Nanobody recognition of a loop-rich site on an archaeal small heat shock protein

A surface made mostly of loops asks a binder to solve two chemical problems at once: to cover exposed rings and other nonpolar groups, and to compensate nearby charges and backbone carbonyls for the water they lose. The site studied here, on a putative small heat shock protein from Archaea, set acidic side chains beside tyrosines, prolines and cysteines. All structures and outcomes described were computed, and none was measured in an experiment.

The target sequence was: MADVLRLSPAICAYPDDAYENLKIEVVLPGVEKKDISFKVVEDGFYIRATKEGVEYADSYAVCCPISPEKATATYSNGVLKVTVPYQQPFEKAVDVKID

The starting nanobody was: QVQLVESGGGLVQAGGSLRLSCAASGSTSGIVASGWYRQAPGKQRELVATIRSSGRTGYADSVKGRFTISRDNAKNTVYLQMNSLKPEDTAVYYCRHVQLLRGWFVRYWGQGTQVTVSS

Structure prediction before any mutation:
């Protein structure tokens, strides 16, 4: 009855000019902001979004570690735009005590 | 490990020119982007110019048309040609390289070179 058309949305993911941030754009025509789920981990991201009769879903692996806790996003005109800074090596490193 | 050494800074009169050099040494394969940043006293470090491995360049609006970034791959050196210098260009200029190494974008900075533009 309520068949759902399952689609992969159009996604662009690319570094900015200075290689400081990953820029992500997801095209979600007709989707309301409240119906978007976008999740970021250190090596990728996940999108799920719904509208009447349609489910957009995809996951995307990235080459280089990003900082999920610093991600920012805006949504307008059916386009989700996300900016996530890249990590530096040893950014989260700890010294290990040697006994 | 990439080491960067800047040179070419100094004191110059307004309207003058300087050329900065950034020589890279060490394990330099995989450099994807290079750039120049500057920091004036009491201000945050700002991006001035970038050059990608593809040759694509980018500039801050404040320097477009006056500054040119270029690269000599044989010498592992990146240049910033600065023309029509203004007192507002006075800053310490830093070279930065970005290397793709084992799944990381690793950033390297030079120690900086002072540029002072007098009126």
């Amino acid at each position: 009855m309520a068949d759902v058309l399952r689609l992969s949305p159009a996604i662009c993911a690319y570094p900015d000019d200075a290689y400081e941030n990953l820029k992500i754009e997801v095209v979600l025509p007709g989707v309301e902001k409240k119906d978007i789920s976008f999740k970021v981990v250190e090596d990728g991201f996940y999108i799920r979004a719904t509208k009447e009769g349609v489910e957009y879903a995809d996951s995307y692996a990235v080459c280089c570690p990003i900082s999920p806790e610093k991600a920012t996003a805006t949504y307008s005109n059916g386009v989700l735009k996300v900016t996530v800074p890249y990590q530096q090596p040893f950014e989260k490193a700890v010294d290990v005590k040697i006994d | 490990q990439v080491q960067l050494v800047e040179s070419g800074g100094g004191l110059v009169q307004a309207g003058g020119s300087l050329r900065l050099s950034c020589a890279a040494s060490g394990s330099t394969s995989g450099i994807v982007a290079s750039g120049w940043y500057r920091q004036a006293p009491g201000k945050q470090r700002e991006l001035v110019a970038t050059i990608r491995s593809s040759g694509r360049t980018g500039y801050a609006d404040s320097v477009k048309g006056r500054f040119t970034i270029s690269r000599d791959n044989a010498k592992n050196t990146v240049y910033l040609q600065m023309n029509s210098l203004k007192p507002e260009d006075t800053a310490v200029y830093y070279c930065r390289h970005v290397q793709l190494l084992r799944g990381w974008f690793v950033r390297y900075w030079g120690q900086g070179t002072q540029v002072t533009v007098s009126s």

Residues were numbered sequentially along each chain, without an antibody numbering scheme. Each mutant was compared with the working design, the best found up to that point, which was initially the starting nanobody.

The first mutant, R96I/R107N, replaced two CDR3 arginines. R96 had hydrogen-bonded to the backbone of target A18 and formed a salt bridge with E20, while R107 had bonded to the target's Y19 backbone and Q88. The binder ended up with worse predicted binding. It could not be placed reliably on the target, plausibly because polar anchors had gone, though this mutant alone could not apportion the loss.

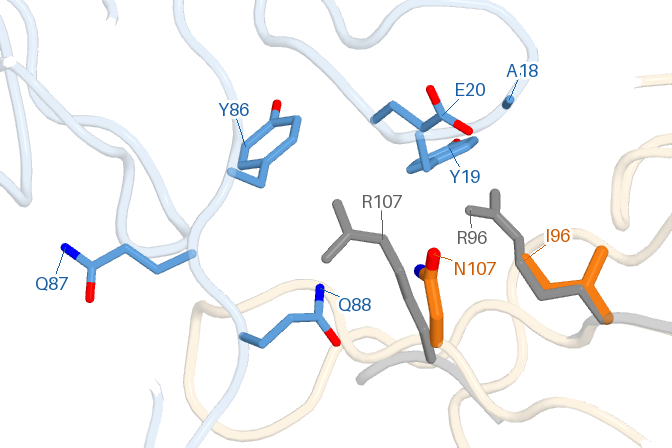
R96I/R107N laid onto the earlier pose near target A18, Y19, E20 and Q88, with old side chains gray, new ones orange and target residues blue. Throughout, dashed lines are the polar contacts of just the one model drawn; the text goes by what most predictions agree on, which may be fewer bonds.

W104V shrank a CDR3 tryptophan that lay across target P65, Q87, Q88 and P89. The change seemed to hurt predicted binding. No dependable pose emerged, and valine was probably too small to span the surface that the indole had covered.

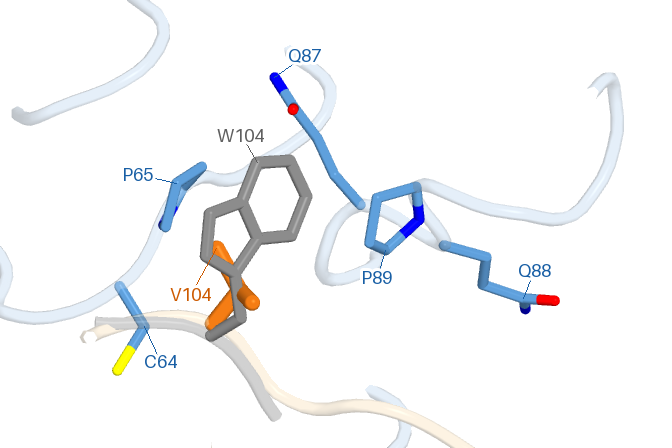
W104V beside target P65, Q87, Q88 and P89.

G103H added a side chain to a CDR3 glycine that only grazed target C63, C64 and P65. In the prediction it seemed not to matter for binding. Histidine rested against P65, and binder F105 and R107 gained backbone hydrogen bonds to target Q88, but the extra contacts brought no evident benefit.

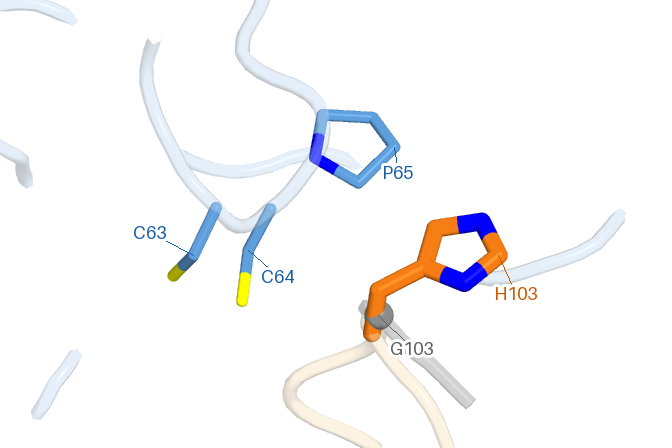
G103H beside target C63, C64 and P65.

V32I enlarged a CDR1 valine in contact with target Y19. This form was predicted to grip the target about as tightly as the working design. Isoleucine met the same ring, apparently doing the same job, and binder R107 gained a backbone hydrogen bond to target Q88.

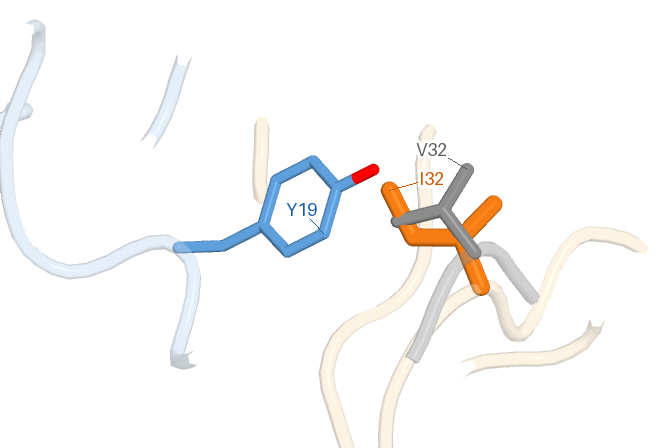
V32I beside target Y19.

V106I made the same substitution in CDR3, where valine leaned on target P89. According to the structural model, it left binding essentially unaffected. Isoleucine kept the proline contact, and backbone bonds from binder F105 and R107 to target Q88 appeared again. Valine presumably already covered what was within reach.

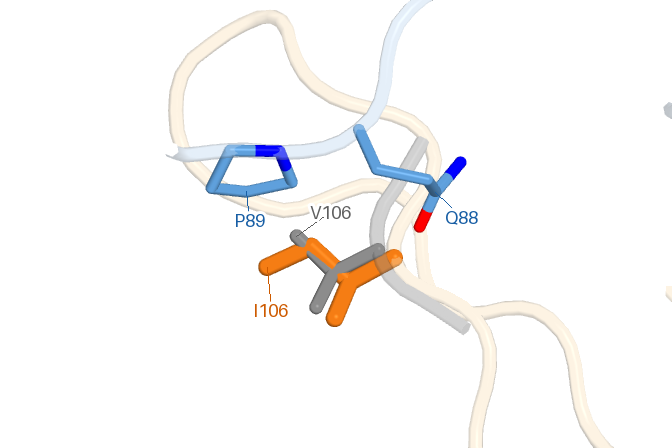
V106I beside target Q88 and P89.

R52K/R56K exchanged two CDR2 arginines that formed salt bridges with target D17, R52 also touching Y19. Carrying both lysines, the binder formed a modelled interaction that roughly matched that of the working design. K52 lay against D17 and kept the bridge, whereas K56 made no lasting contact. One cationic partner may have been enough for this aspartate.

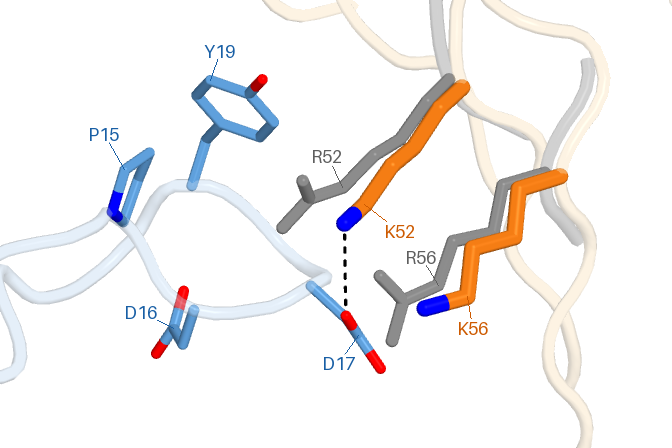
R52K/R56K near target D17 and Y19.

V32L returned to the CDR1 valine beside target Y19. The binder ended up with about the same predicted binding. Leucine maintained the contact, suggesting a position tolerant of aliphatic shape. The salt bridge from binder R96 to target E20 disappeared without apparent cost.

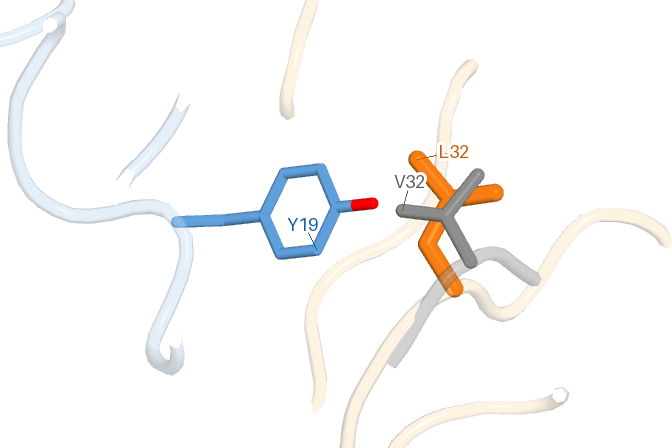
V32L beside target Y19.

S54D/G58A altered two CDR2 residues, neither of which had a persistent contact with the target. The change seemed to help predicted binding, and this mutant became the working design. A58 now pressed against target D17, while D54 remained uninvolved. The new methyl group might have filled a gap or steadied the backbone, but the mutations were never separated, so neither could be credited.

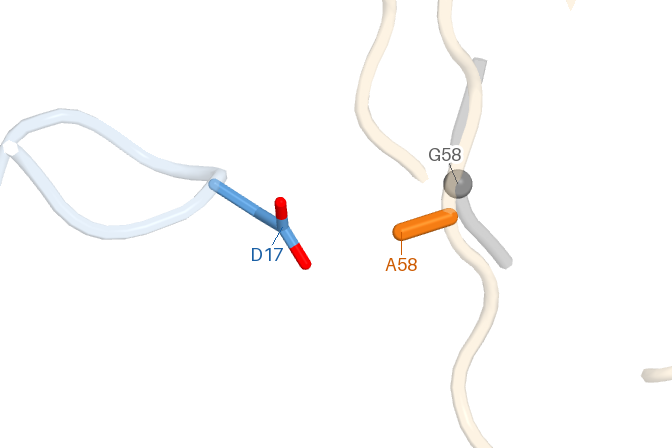
G58A beside target D17.

A33V enlarged a CDR1 alanine that touched target Y19. In the prediction it seemed to help binding, and it was carried forward. Valine had the same partner, so the likely gain was a closer fit, with its branched side chain burying more of the tyrosine ring.

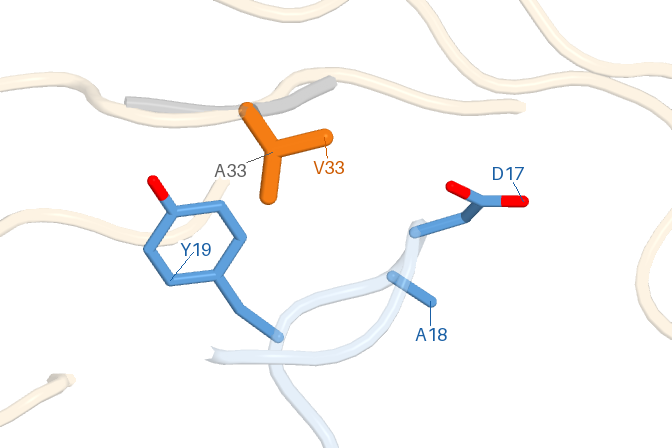
A33V near target D17, A18 and Y19.

G103L revisited the glycine at the margin of target C63, C64 and P65. This form was predicted to grip the target less tightly. Leucine still only brushed those residues, and the contacts did not explain why it cost something when histidine, in an earlier design, had not.

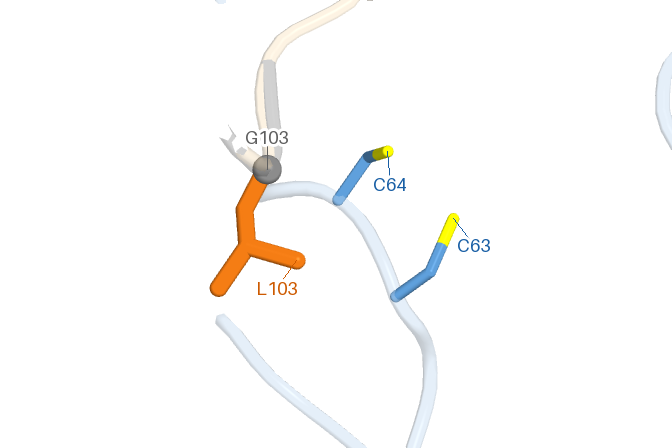
G103L beside target C63 and C64.

R107N was next made alone, at an arginine that in the working design simply rested against target Q88. According to the structural model, it increased binding, and it joined the working design. N107 stayed against Q88 and added a backbone hydrogen bond to it, while binder R96 gained a bond to the backbone of target Y19. The shorter, neutral residue may have let R96 settle more favorably. The result also pointed to R96I as the likelier liability in the first mutant, although the backgrounds differed.

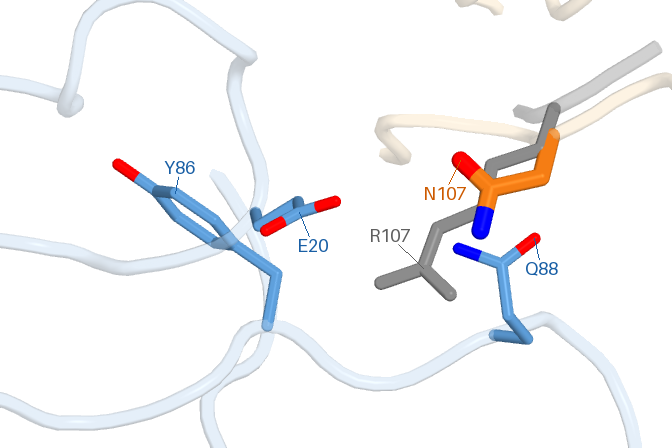
R107N near target E20, Y86 and Q88.

L101D put a charge in place of a CDR3 leucine that had no regular partner on the target. Carrying it, the binder formed a predicted interaction about equal to that of the working design. Aspartate found no partner either and probably faced solvent.

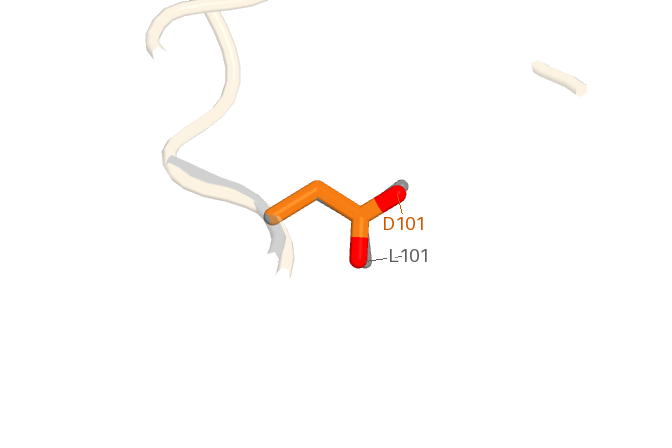
L101D, with no target residue close enough to be drawn.

S29D replaced a CDR1 serine that likewise stood clear of the target. The binder ended up with predicted binding about as good as before. D29 also stayed outside the interface, apparently too distant for its charge to matter.

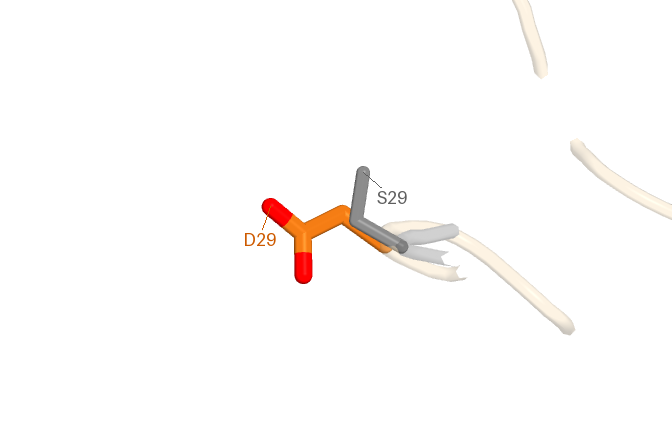
S29D, with no target residue within drawing range.

W104M offered a flexible hydrophobic chain in place of the tryptophan spanning target P65, Q87, Q88 and P89. The change seemed to hurt predicted binding severely. Methionine reached both prolines but neither glutamine. Although binder N107 gained a hydrogen bond to target Q88, binder F105 lost its backbone bond to that residue and its contact with target C63, and framework L47 left target A18. Together with W104V, this suggested that the broad, rigid indole helped seat the wider interface.

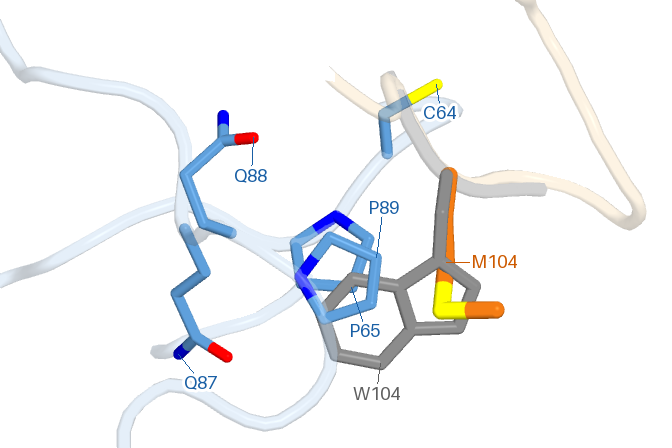
W104M beside target P65, Q87, Q88 and P89.

R96V removed the arginine that by then hydrogen-bonded to the backbone of both target A18 and Y19. In the prediction it seemed to hurt binding greatly. As with the mutant containing R96I, no credible pose was found. An aliphatic side chain cannot donate hydrogen bonds to carbonyls, and since the E20 bridge had been dispensable, these backbone bonds were probably the arginine's main contribution.

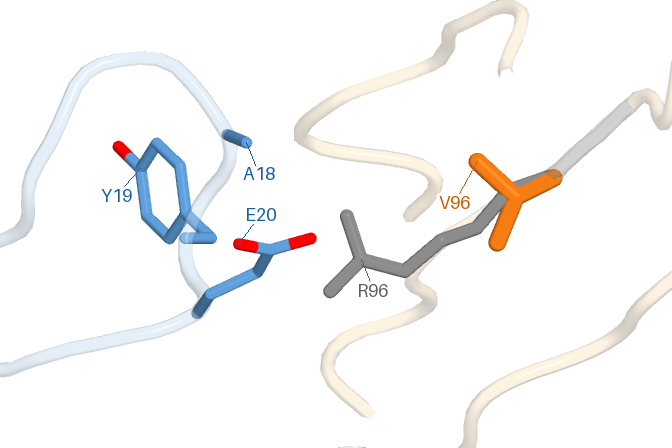
R96V laid onto the earlier pose near target A18, Y19 and E20.

V33F/F105L changed the CDR1 valine against target Y19 and the CDR3 phenylalanine nestled among target Y19, C63, C64 and Y86. This form was predicted to grip the target far less tightly. F33 touched A18 as well as Y19, while L105 kept the other contacts of the phenylalanine but no longer reached C63. Binder L47 and T50 drew away from target A18, and binder Y37 no longer lay against target E20. F33 may have wedged the surfaces apart, L105 may have underfilled its site, or both.

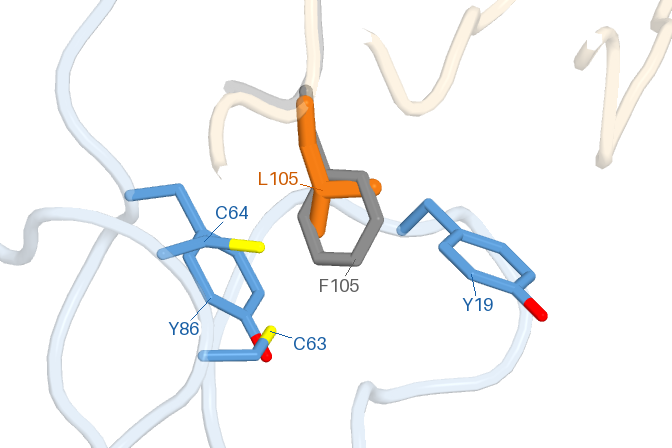
F105L among target Y19, C63, C64 and Y86.

Q99K introduced a positive charge at a CDR3 glutamine without a stable target contact. According to the structural model, it left binding about the same. Lysine engaged nothing consistently, and a new hydrogen bond from binder R52 to the backbone of target P15 made no evident difference.

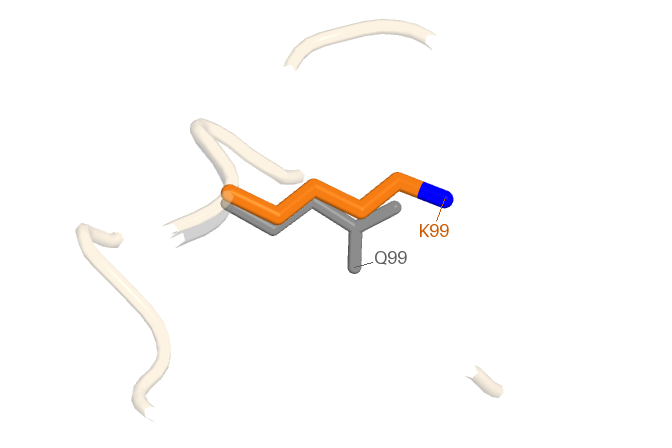
Q99K, with no target residue near enough to be shown.

The best design overall was therefore A33V/S54D/G58A/R107N. Its predicted binding was far better than that of the starting nanobody, and its interface was modelled with confidence.

Its sequence was: QVQLVESGGGLVQAGGSLRLSCAASGSTSGIVVSGWYRQAPGKQRELVATIRSDGRTAYADSVKGRFTISRDNAKNTVYLQMNSLKPEDTAVYYCRHVQLLRGWFVNYWGQGTQVTVSS

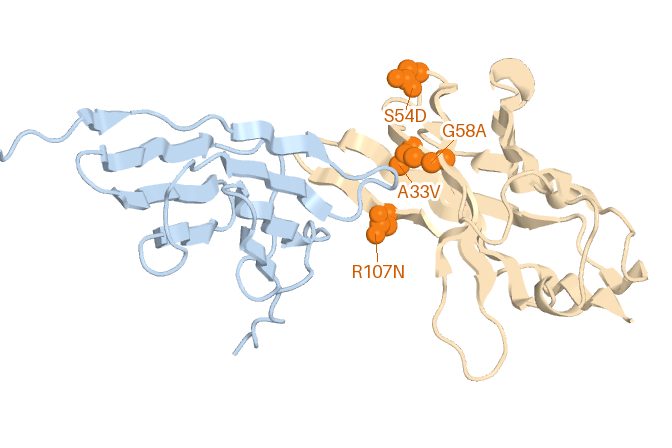
The final complex, with the target pale blue, the binder pale orange and the side chains that differ from the start as orange spheres.

The predictions favored a binder that surrounded target Y19 with nonpolar side chains: valine rather than alanine at 33, a medium aliphatic residue at 32, and the retained V98 and F105. They favored tryptophan at 104 across the target's P65 and Q87 to P89, with valine or isoleucine beside it at 106. The preferred polar groups were arginine at 96 for the backbone of target A18 and Y19, and asparagine at 107 against target Q88. Arginine or lysine at 52 paired with target D17, and the neighboring D54 and A58 were supported only as a pair. Charges added away from the interface, at 29, 99 or 101, offered nothing. The changes to avoid, by these predictions, were an aliphatic residue at 96, a smaller nonaromatic one at 104, leucine at 103, and phenylalanine at 33 combined with leucine at 105.